Edits to a minibinder against a bacterial DUF5615 domain-containing protein

Target, a DUF5615 domain-containing protein: MKLLFDQNLSRKLVIRLADVLPGSSHVQLHGLTEADDSEIWEFAKAQNFCIVTQDADFAERSRLYGAPPKVIWLRCGNAPTTTVERILRAGVEIIQQFIDSTLLDCLELY

Starting binder: NSARINGDVAIETFKIPVERPPEVFSMILRLAKKHRMLRARLGIGPDGTLRLNVRASTPEDLRRYIAELQREVSQ

Computed backbone of the complex, before any changes:
């Protein structure tokens, strides 16, 4: 299972985190820049992506519908890309355990 | 560390040392499988706060999970 960054996160995260989270992608790379949350949700479900977002809306969808897809909710506000990179890099072991879990639907990182 | 239990759903907040989140995470997952939890949501904060929201197949399974989890976390 690979990470999919939503349209509000920088595509630079794919390259910057390739050493620890290889195969991550961004909605721009799949023609979904203008897609609504429902389209991104169904794409991630069909393609076995975990959605990474700062948006409460994907976390709410996770609460209502469960995985798949899994959701990582960054509750750091509108943090700069360098801060988002630091949070994700620091949490790689936890993210891997989350991805491998059959139980967990949503991981919140503060 | 108080748990709020409503039928087959519980919400529990813990404070854990920041340097041990992977170990606590593994323990939470092992116990969840043991006691047949169906779904979970987990939040991890920079202050070591850990929030857990779980759903069980039965209220009895939920109570057993929460009781054992509270014992393990308090050690």
């Amino acid at each position: 299972m690979k990470l999919l960054f939503d349209q509000n996160l920088s595509r630079k995260l794919v390259i910057r985190l390739a050493d620890v989270l290889p195969g991550s992608s961004h909605v721009q790379l799949h023609g979904l820049t203008e897609a609504d949350d429902s389209e991104i949700w169904e794409f991630a479900k069909a393609q076995n992506f975990c959605i990474v977002t700062q948006d409460a809306d994907f976390a709410e969808r996770s609460r209502l519908y469960g995985a798949p897809p899994k959701v990582i909710w960054l509750r750091c506000g509108n943090a700069p890309t360098t801060t988002v990179e630091r949070i994700l890099r620091a949490g790689v072991e936890i993210i891997q355990q989350f991805i491998d879990s059959t139980l967990l639907d949503c991981l919140e990182l503060y | 560390n108080s748990a709020r239990i409503n039928g087959d759903v519980a919400i529990e907040t813990f404070k854990i040392p920041v340097e041990r989140p992977p170990e606590v995470f593994s323990m939470i997952l092992r116990l969840a499988k043991k006691h047949r939890m169906l779904r979970a949501r987990l939040g991890i904060g920079p202050d070591g706060t850990l929030r857990l929201n779980v759903r069980a197949s039965t209220p009895e399974d939920l109570r057993r999970y929460i009781a054992e989890l509270q014992r393990e976390v308090s050690q």

Nothing here is measured in a laboratory: every structure and every effect on binding is a computed prediction.

1. Problem: Gly45, in the binder's third strand, only grazes target Tyr110. What happens to binding in the G45Y candidate? Solution: It likely stays put, so the starting binder remains the parent sequence, the best so far and the basis for the next edit. The new ring rests against target Tyr110, and binder Arg41 adds contacts with target Ala59 and Glu108, but these bring no clear predicted benefit.

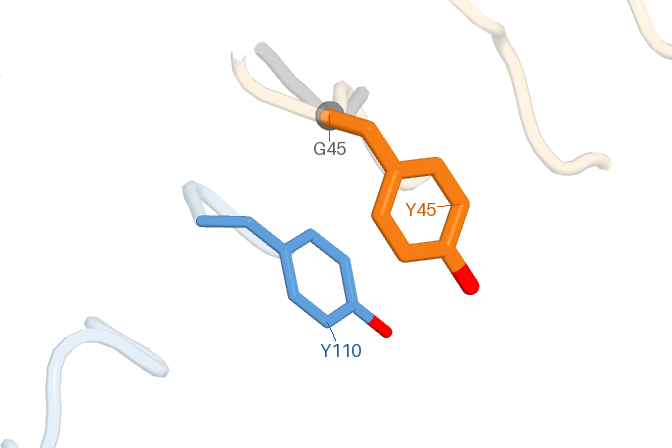
G45Y beside target Tyr110, with the old side chain in gray, the new one in orange and the target in blue. In every panel, a dashed line is a polar contact in that particular model; the text counts only contacts that most of the models share.

2. Problem: Phe25, in the binder's first helix, lies against target Ile94, Gln97, Phe98 and Leu104. Does F25W leave binding better or worse than in the parent sequence? Solution: Worse, by prediction, and the edit is dropped. The candidate cannot be placed reliably on the target, so its contacts are unknown. Tryptophan's double ring may be too bulky for this patch.

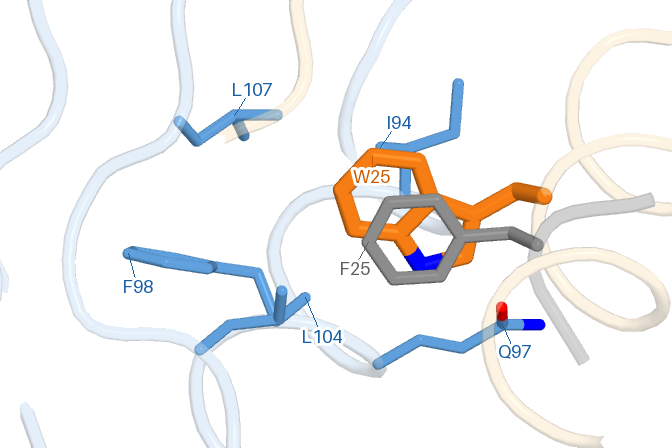
F25W with target Ile94, Gln97, Phe98, Leu104 and Leu107.

3. Problem: Pro21, earlier in that binder helix, hardly reaches target Ile94. Is the P21I candidate expected to keep, gain or lose binding? Solution: It is likely to gain binding, and it becomes the parent sequence. Ile21 sits against target Ile94, while binder Arg41 adds contacts with target Ala59 and Glu108, and binder Ile44 meets target Leu107. The branched side chain probably helps by covering nonpolar surface that proline leaves exposed.

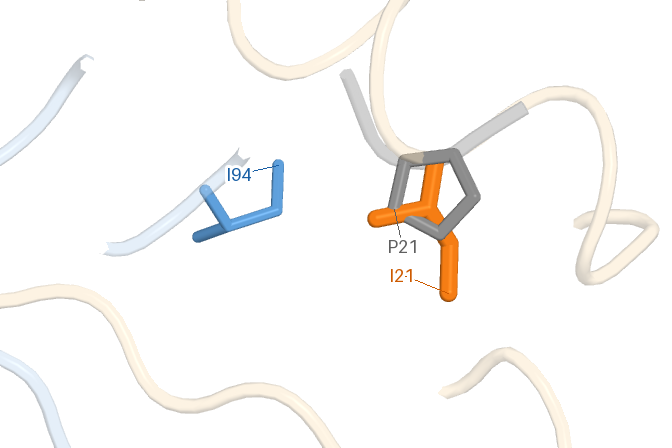
P21I with target Ile94.

4. Problem: Ala40, in the binder's third strand, touches target Leu103 and forms backbone hydrogen bonds with Leu103 and Asp105. What happens to binding with A40K? Solution: It likely goes down, so alanine stays. Lys40 contacts target Leu103 and Leu104 and still hydrogen-bonds to Leu103, but no longer backbone to backbone. A long, charged side chain may disturb the close pairing of the two chains.

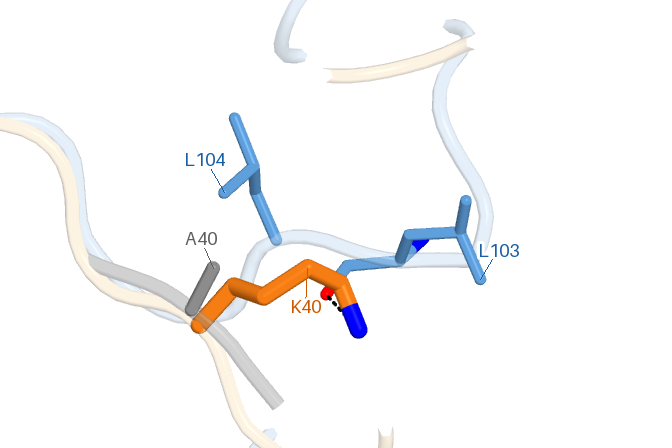
A40K with target Leu103 and Leu104.

5. Problem: Return to binder Phe25 and its target neighbours Ile94, Gln97, Phe98 and Leu104. Can you tell me whether F25L binds better or worse than the parent sequence? Solution: Far better, the prediction says, and the parent sequence now carries P21I+F25L. Leu25 keeps only Ile94 and Gln97 of those neighbours. Elsewhere, binder Leu29 reaches target Leu103, binder Leu42 reaches target Leu107, and the backbone of binder Pro22 hydrogen-bonds to target Gln97. A smaller nonpolar side chain plausibly lets both helix and strand settle more snugly.

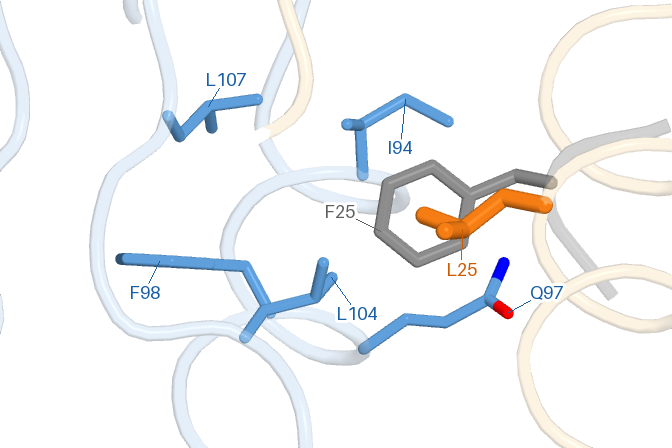
F25L with target Ile94, Gln97, Phe98, Leu104 and Leu107.

6. Problem: Arg39, in the binder's third strand, hydrogen-bonds to the backbone of target Ser62 and Arg63 and forms a salt bridge with Asp105. Should we expect R39W to keep, gain or lose binding? Solution: It is likely to lose a great deal, and it is set aside. Trp39 lies against the same target residues, without the salt bridge. Despite some new contacts elsewhere, binder Leu29 and Ala40 lose their hold on target Leu103, which suggests that the bulky ring unsettles the neighbouring interface.

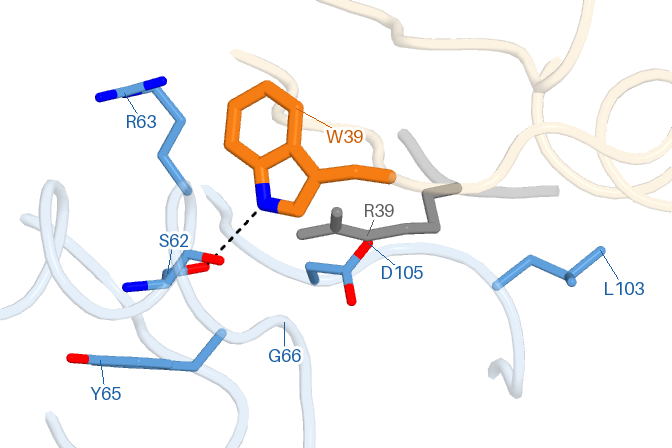
R39W with target Ser62, Arg63, Leu103 and Asp105.

7. Problem: Leu42, midway along that binder strand, pairs its backbone with target Cys106 and Glu108 and leans on Leu107. What happens to binding in the L42K candidate? Solution: It likely falls sharply, so leucine stays. No dependable arrangement of the complex emerges. A reasonable inference is that lysine brings a charge into a nonpolar site, where shedding its surrounding water is costly.

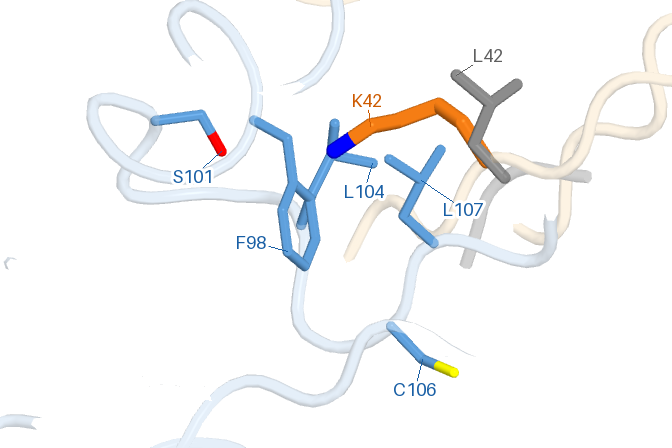
L42K laid onto the pose of the parent sequence, with target Phe98, Ser101, Leu104, Cys106 and Leu107.

8. Problem: Leu38, early in the same binder strand, just brushes target Leu103. Does L38P leave binding better or worse? Solution: Worse, as modelled, and the edit is not kept. Pro38 only skims target Thr102 and Leu103. Binder Ser26 and Leu42 gain contacts, while binder Ile44 loses target Ile94. These shifts do not clearly explain the result; proline's restricted backbone may simply suit the strand poorly.

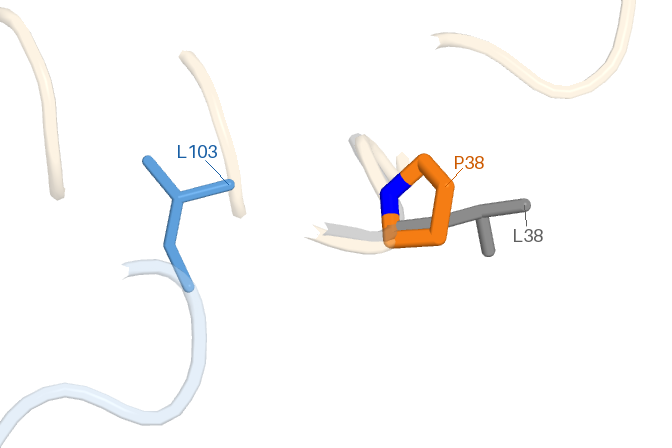
L38P with target Leu103.

9. Problem: Binder Leu25 rests on Ile94 and Gln97 in a target helix. Would you expect L25V to keep, gain or lose binding? Solution: It is likely to keep it, and the parent sequence is unchanged. Val25 retains only target Gln97, but binder Ser26 now hydrogen-bonds to that residue and binder Leu42 meets target Leu104. Such adjustments may compensate for the shorter nonpolar side chain.

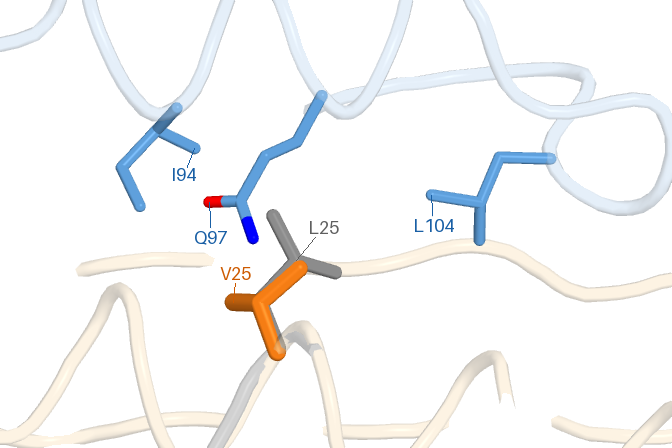
L25V with target Ile94, Gln97 and Leu104.

10. Problem: Pro22, in the binder's first helix, nestles against target Glu93 and Ile94, and its backbone hydrogen-bonds to target Gln97. What happens to binding with P22Y? Solution: It likely drops steeply, so proline stays. Tyr22 touches only target Glu93, giving up both Ile94 and the hydrogen bond. Compact proline probably allows a close approach that the large tyrosine ring prevents.

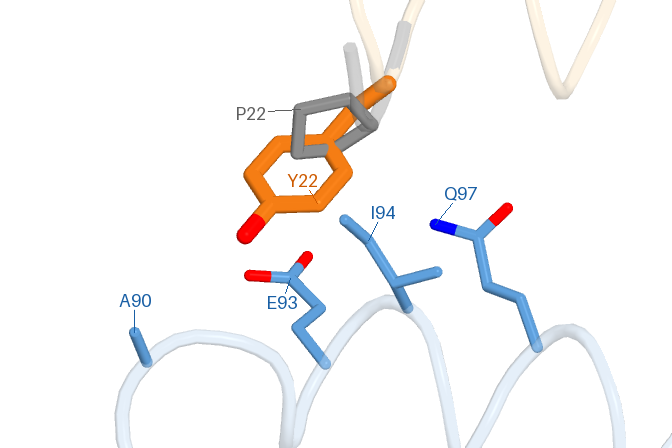
P22Y with target Ala90, Glu93, Ile94 and Gln97.

11. Problem: L25Q puts an amide where binder Leu25 meets target Ile94 and Gln97. Is binding better or worse than in the parent sequence? Solution: It is predicted to be far worse, and the edit is dropped. The modelled placement is too uncertain for contacts to be read. Since glutamine is close to leucine in size, its polarity is the likelier cause on this largely nonpolar patch.

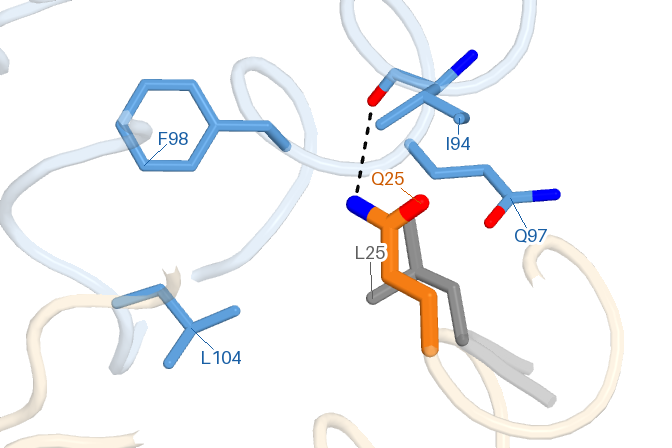
L25Q with target Ile94, Gln97, Phe98 and Leu104.

12. Problem: L25H offers target Ile94 and Gln97 an imidazole ring in place of binder Leu25. Is this candidate expected to keep, gain or lose binding? Solution: It is likely to lose heavily, so leucine remains. His25 contacts target Ile94, Gln97 and Phe98 and even hydrogen-bonds to Gln97. However, target Leu103 loses its contact with binder Leu29 and its backbone pairing with binder Ala40. A rigid, polar ring seems to cost more in overall fit than its hydrogen bond returns.

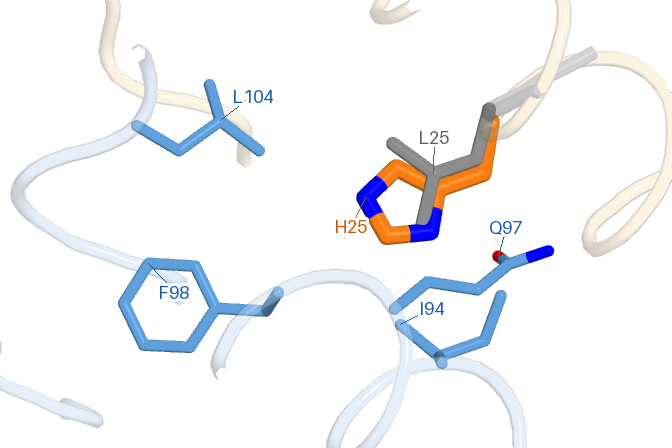
L25H with target Ile94, Gln97, Phe98 and Leu104.

13. Problem: Binder Arg39 has its salt bridge to target Asp105 and its hydrogen bonds to the backbone of target Ser62 and Arg63. What happens to binding in the R39N candidate? Solution: It likely stays put, and the parent sequence stands. Asn39 gives up those bonds and only grazes target Leu103 and Asp105, while binder Ile44 picks up target Leu109. Arginine's polar contacts thus appear dispensable, which points to bulk as the trouble with tryptophan.

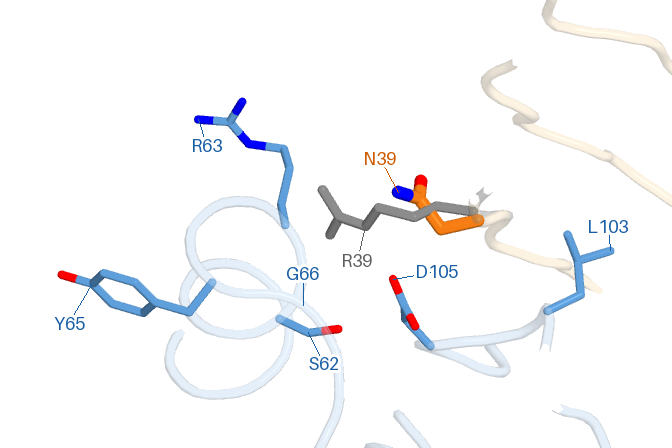
R39N with target Ser62, Arg63, Leu103 and Asp105.

14. Problem: Binder Leu38 makes only glancing contact with target Leu103. Can you tell me whether L38V leaves binding better or worse? Solution: Neither; predicted binding looks about equal, and leucine is retained. Val38 touches target Leu103 just as lightly. Valine is comfortable in strands, so this fits the idea that backbone shape matters more here than side-chain contact.

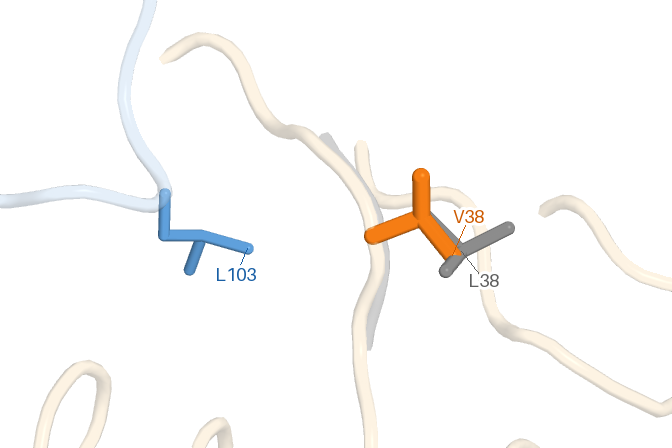
L38V with target Leu103.

15. Problem: R39H replaces the binder arginine that bonds to target Ser62, Arg63 and Asp105. Should this candidate keep, gain or lose binding? Solution: It is likely to keep it, and the edit is not carried forward. Like asparagine, His39 scarcely reaches target Leu103 and Asp105, and binder Ile44 again meets target Leu109. The site apparently has room for a small ring.

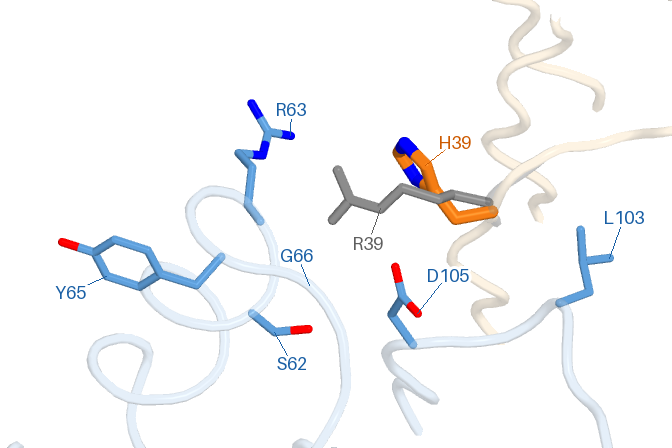
R39H with target Ser62, Arg63, Leu103 and Asp105.

16. Problem: Consider binder Leu25 again, seated on target Ile94 and Gln97. What happens to binding with L25M? Solution: It likely holds steady, so the parent sequence keeps leucine. Met25 preserves both contacts and extends to target Phe98. Leucine, valine and methionine fare alike, suggesting that this position favors a nonpolar side chain without a ring.

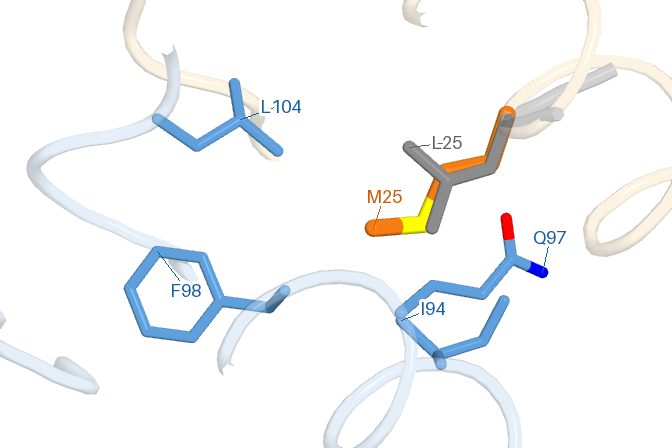
L25M with target Ile94, Gln97, Phe98 and Leu104.

17. Problem: Ile44, in the binder's third strand, lies against target Ile94 and Leu107 and pairs its backbone with Glu108 and Tyr110. Does I44L bind better or worse than the parent sequence? Solution: Neither; computed binding is about equal, and isoleucine stays. Leu44 trades target Leu107 for Leu109, keeping Ile94 and the backbone bonds, while binder Ser26 and Leu42 add contacts. Either nonpolar shape seems adequate with the pairing intact.

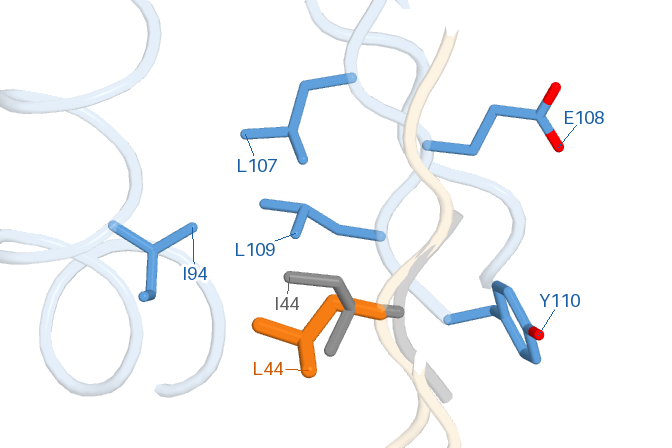
I44L with target Ile94, Leu107, Glu108, Leu109 and Tyr110.

18. Problem: Binder Gly45 still only brushes target Tyr110, in a parent sequence that now carries P21I+F25L. Is G45Y expected to keep, gain or lose binding here? Solution: It is likely to gain binding, and the candidate becomes the parent sequence. Tyr45 both rests on target Tyr110 and hydrogen-bonds to it, while binder Ile44 exchanges target Ile94 for Leu109. That hydrogen bond is absent in the first candidate, so the helix edits may position the strand to make better use of the tyrosine.

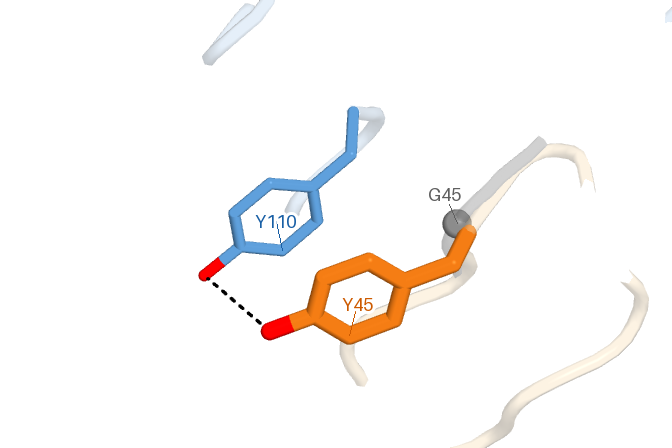
G45Y with target Tyr110.

19. Problem: Arg20, in the binder's first helix, has no lasting contact with the target. What happens to binding in the R20G candidate? Solution: It likely stays put, and arginine is retained. Gly20 has no stable target partner either, although binder Ser26 gains a hydrogen bond to target Gln97. The side chain at position 20 probably contributes little to the interface.

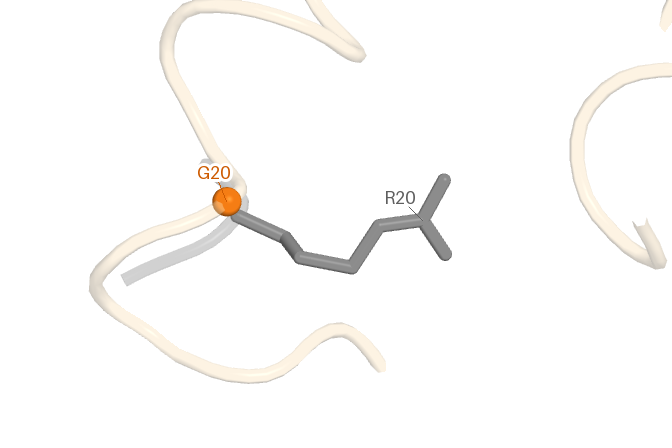
R20G, with no target residue near enough to be drawn.

The best design overall carries P21I+F25L+G45Y. It is predicted to bind far better than the starting binder, and its interface is modelled with confidence.

Final binder: NSARINGDVAIETFKIPVERIPEVLSMILRLAKKHRMLRARLGIYPDGTLRLNVRASTPEDLRRYIAELQREVSQ

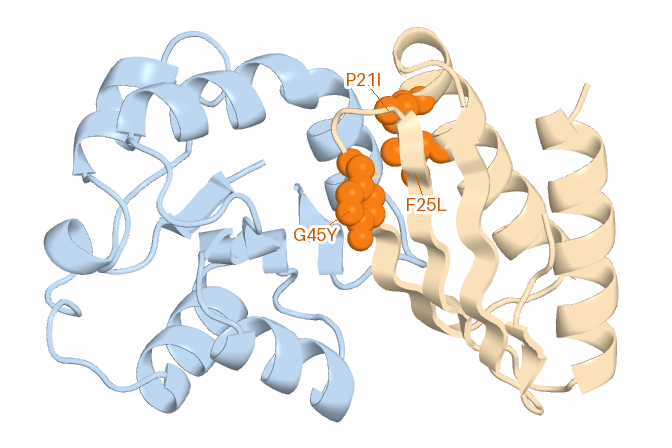
The whole final complex, with the target in pale blue, the binder in pale orange and the side chains changed by P21I+F25L+G45Y as orange spheres.

What, then, does this target want from a binder? The predictions favor a helix fitted closely against target Ile94 and Gln97. On the binder, that means isoleucine at 21, compact proline at 22, and leucine, valine or methionine at 25, with Leu29 reaching target Leu103. Aromatic or polar side chains at 25 and tyrosine at 22 are disfavored.

The predictions also favor a strand whose backbone pairs with the target from Leu103 to Tyr110, through binder positions 40, 42 and 44. These are suited by small alanine, nonpolar leucine, and isoleucine or leucine, respectively. With the helix edits in place, tyrosine at binder position 45 adds predicted binding, probably through target Tyr110. Binder position 39 accepts arginine, asparagine or histidine, position 38 accepts leucine or valine, and position 20, back in the helix, tolerates glycine. Along the strand, the predictions advise against proline at 38, tryptophan at 39, and lysine at 40 or 42.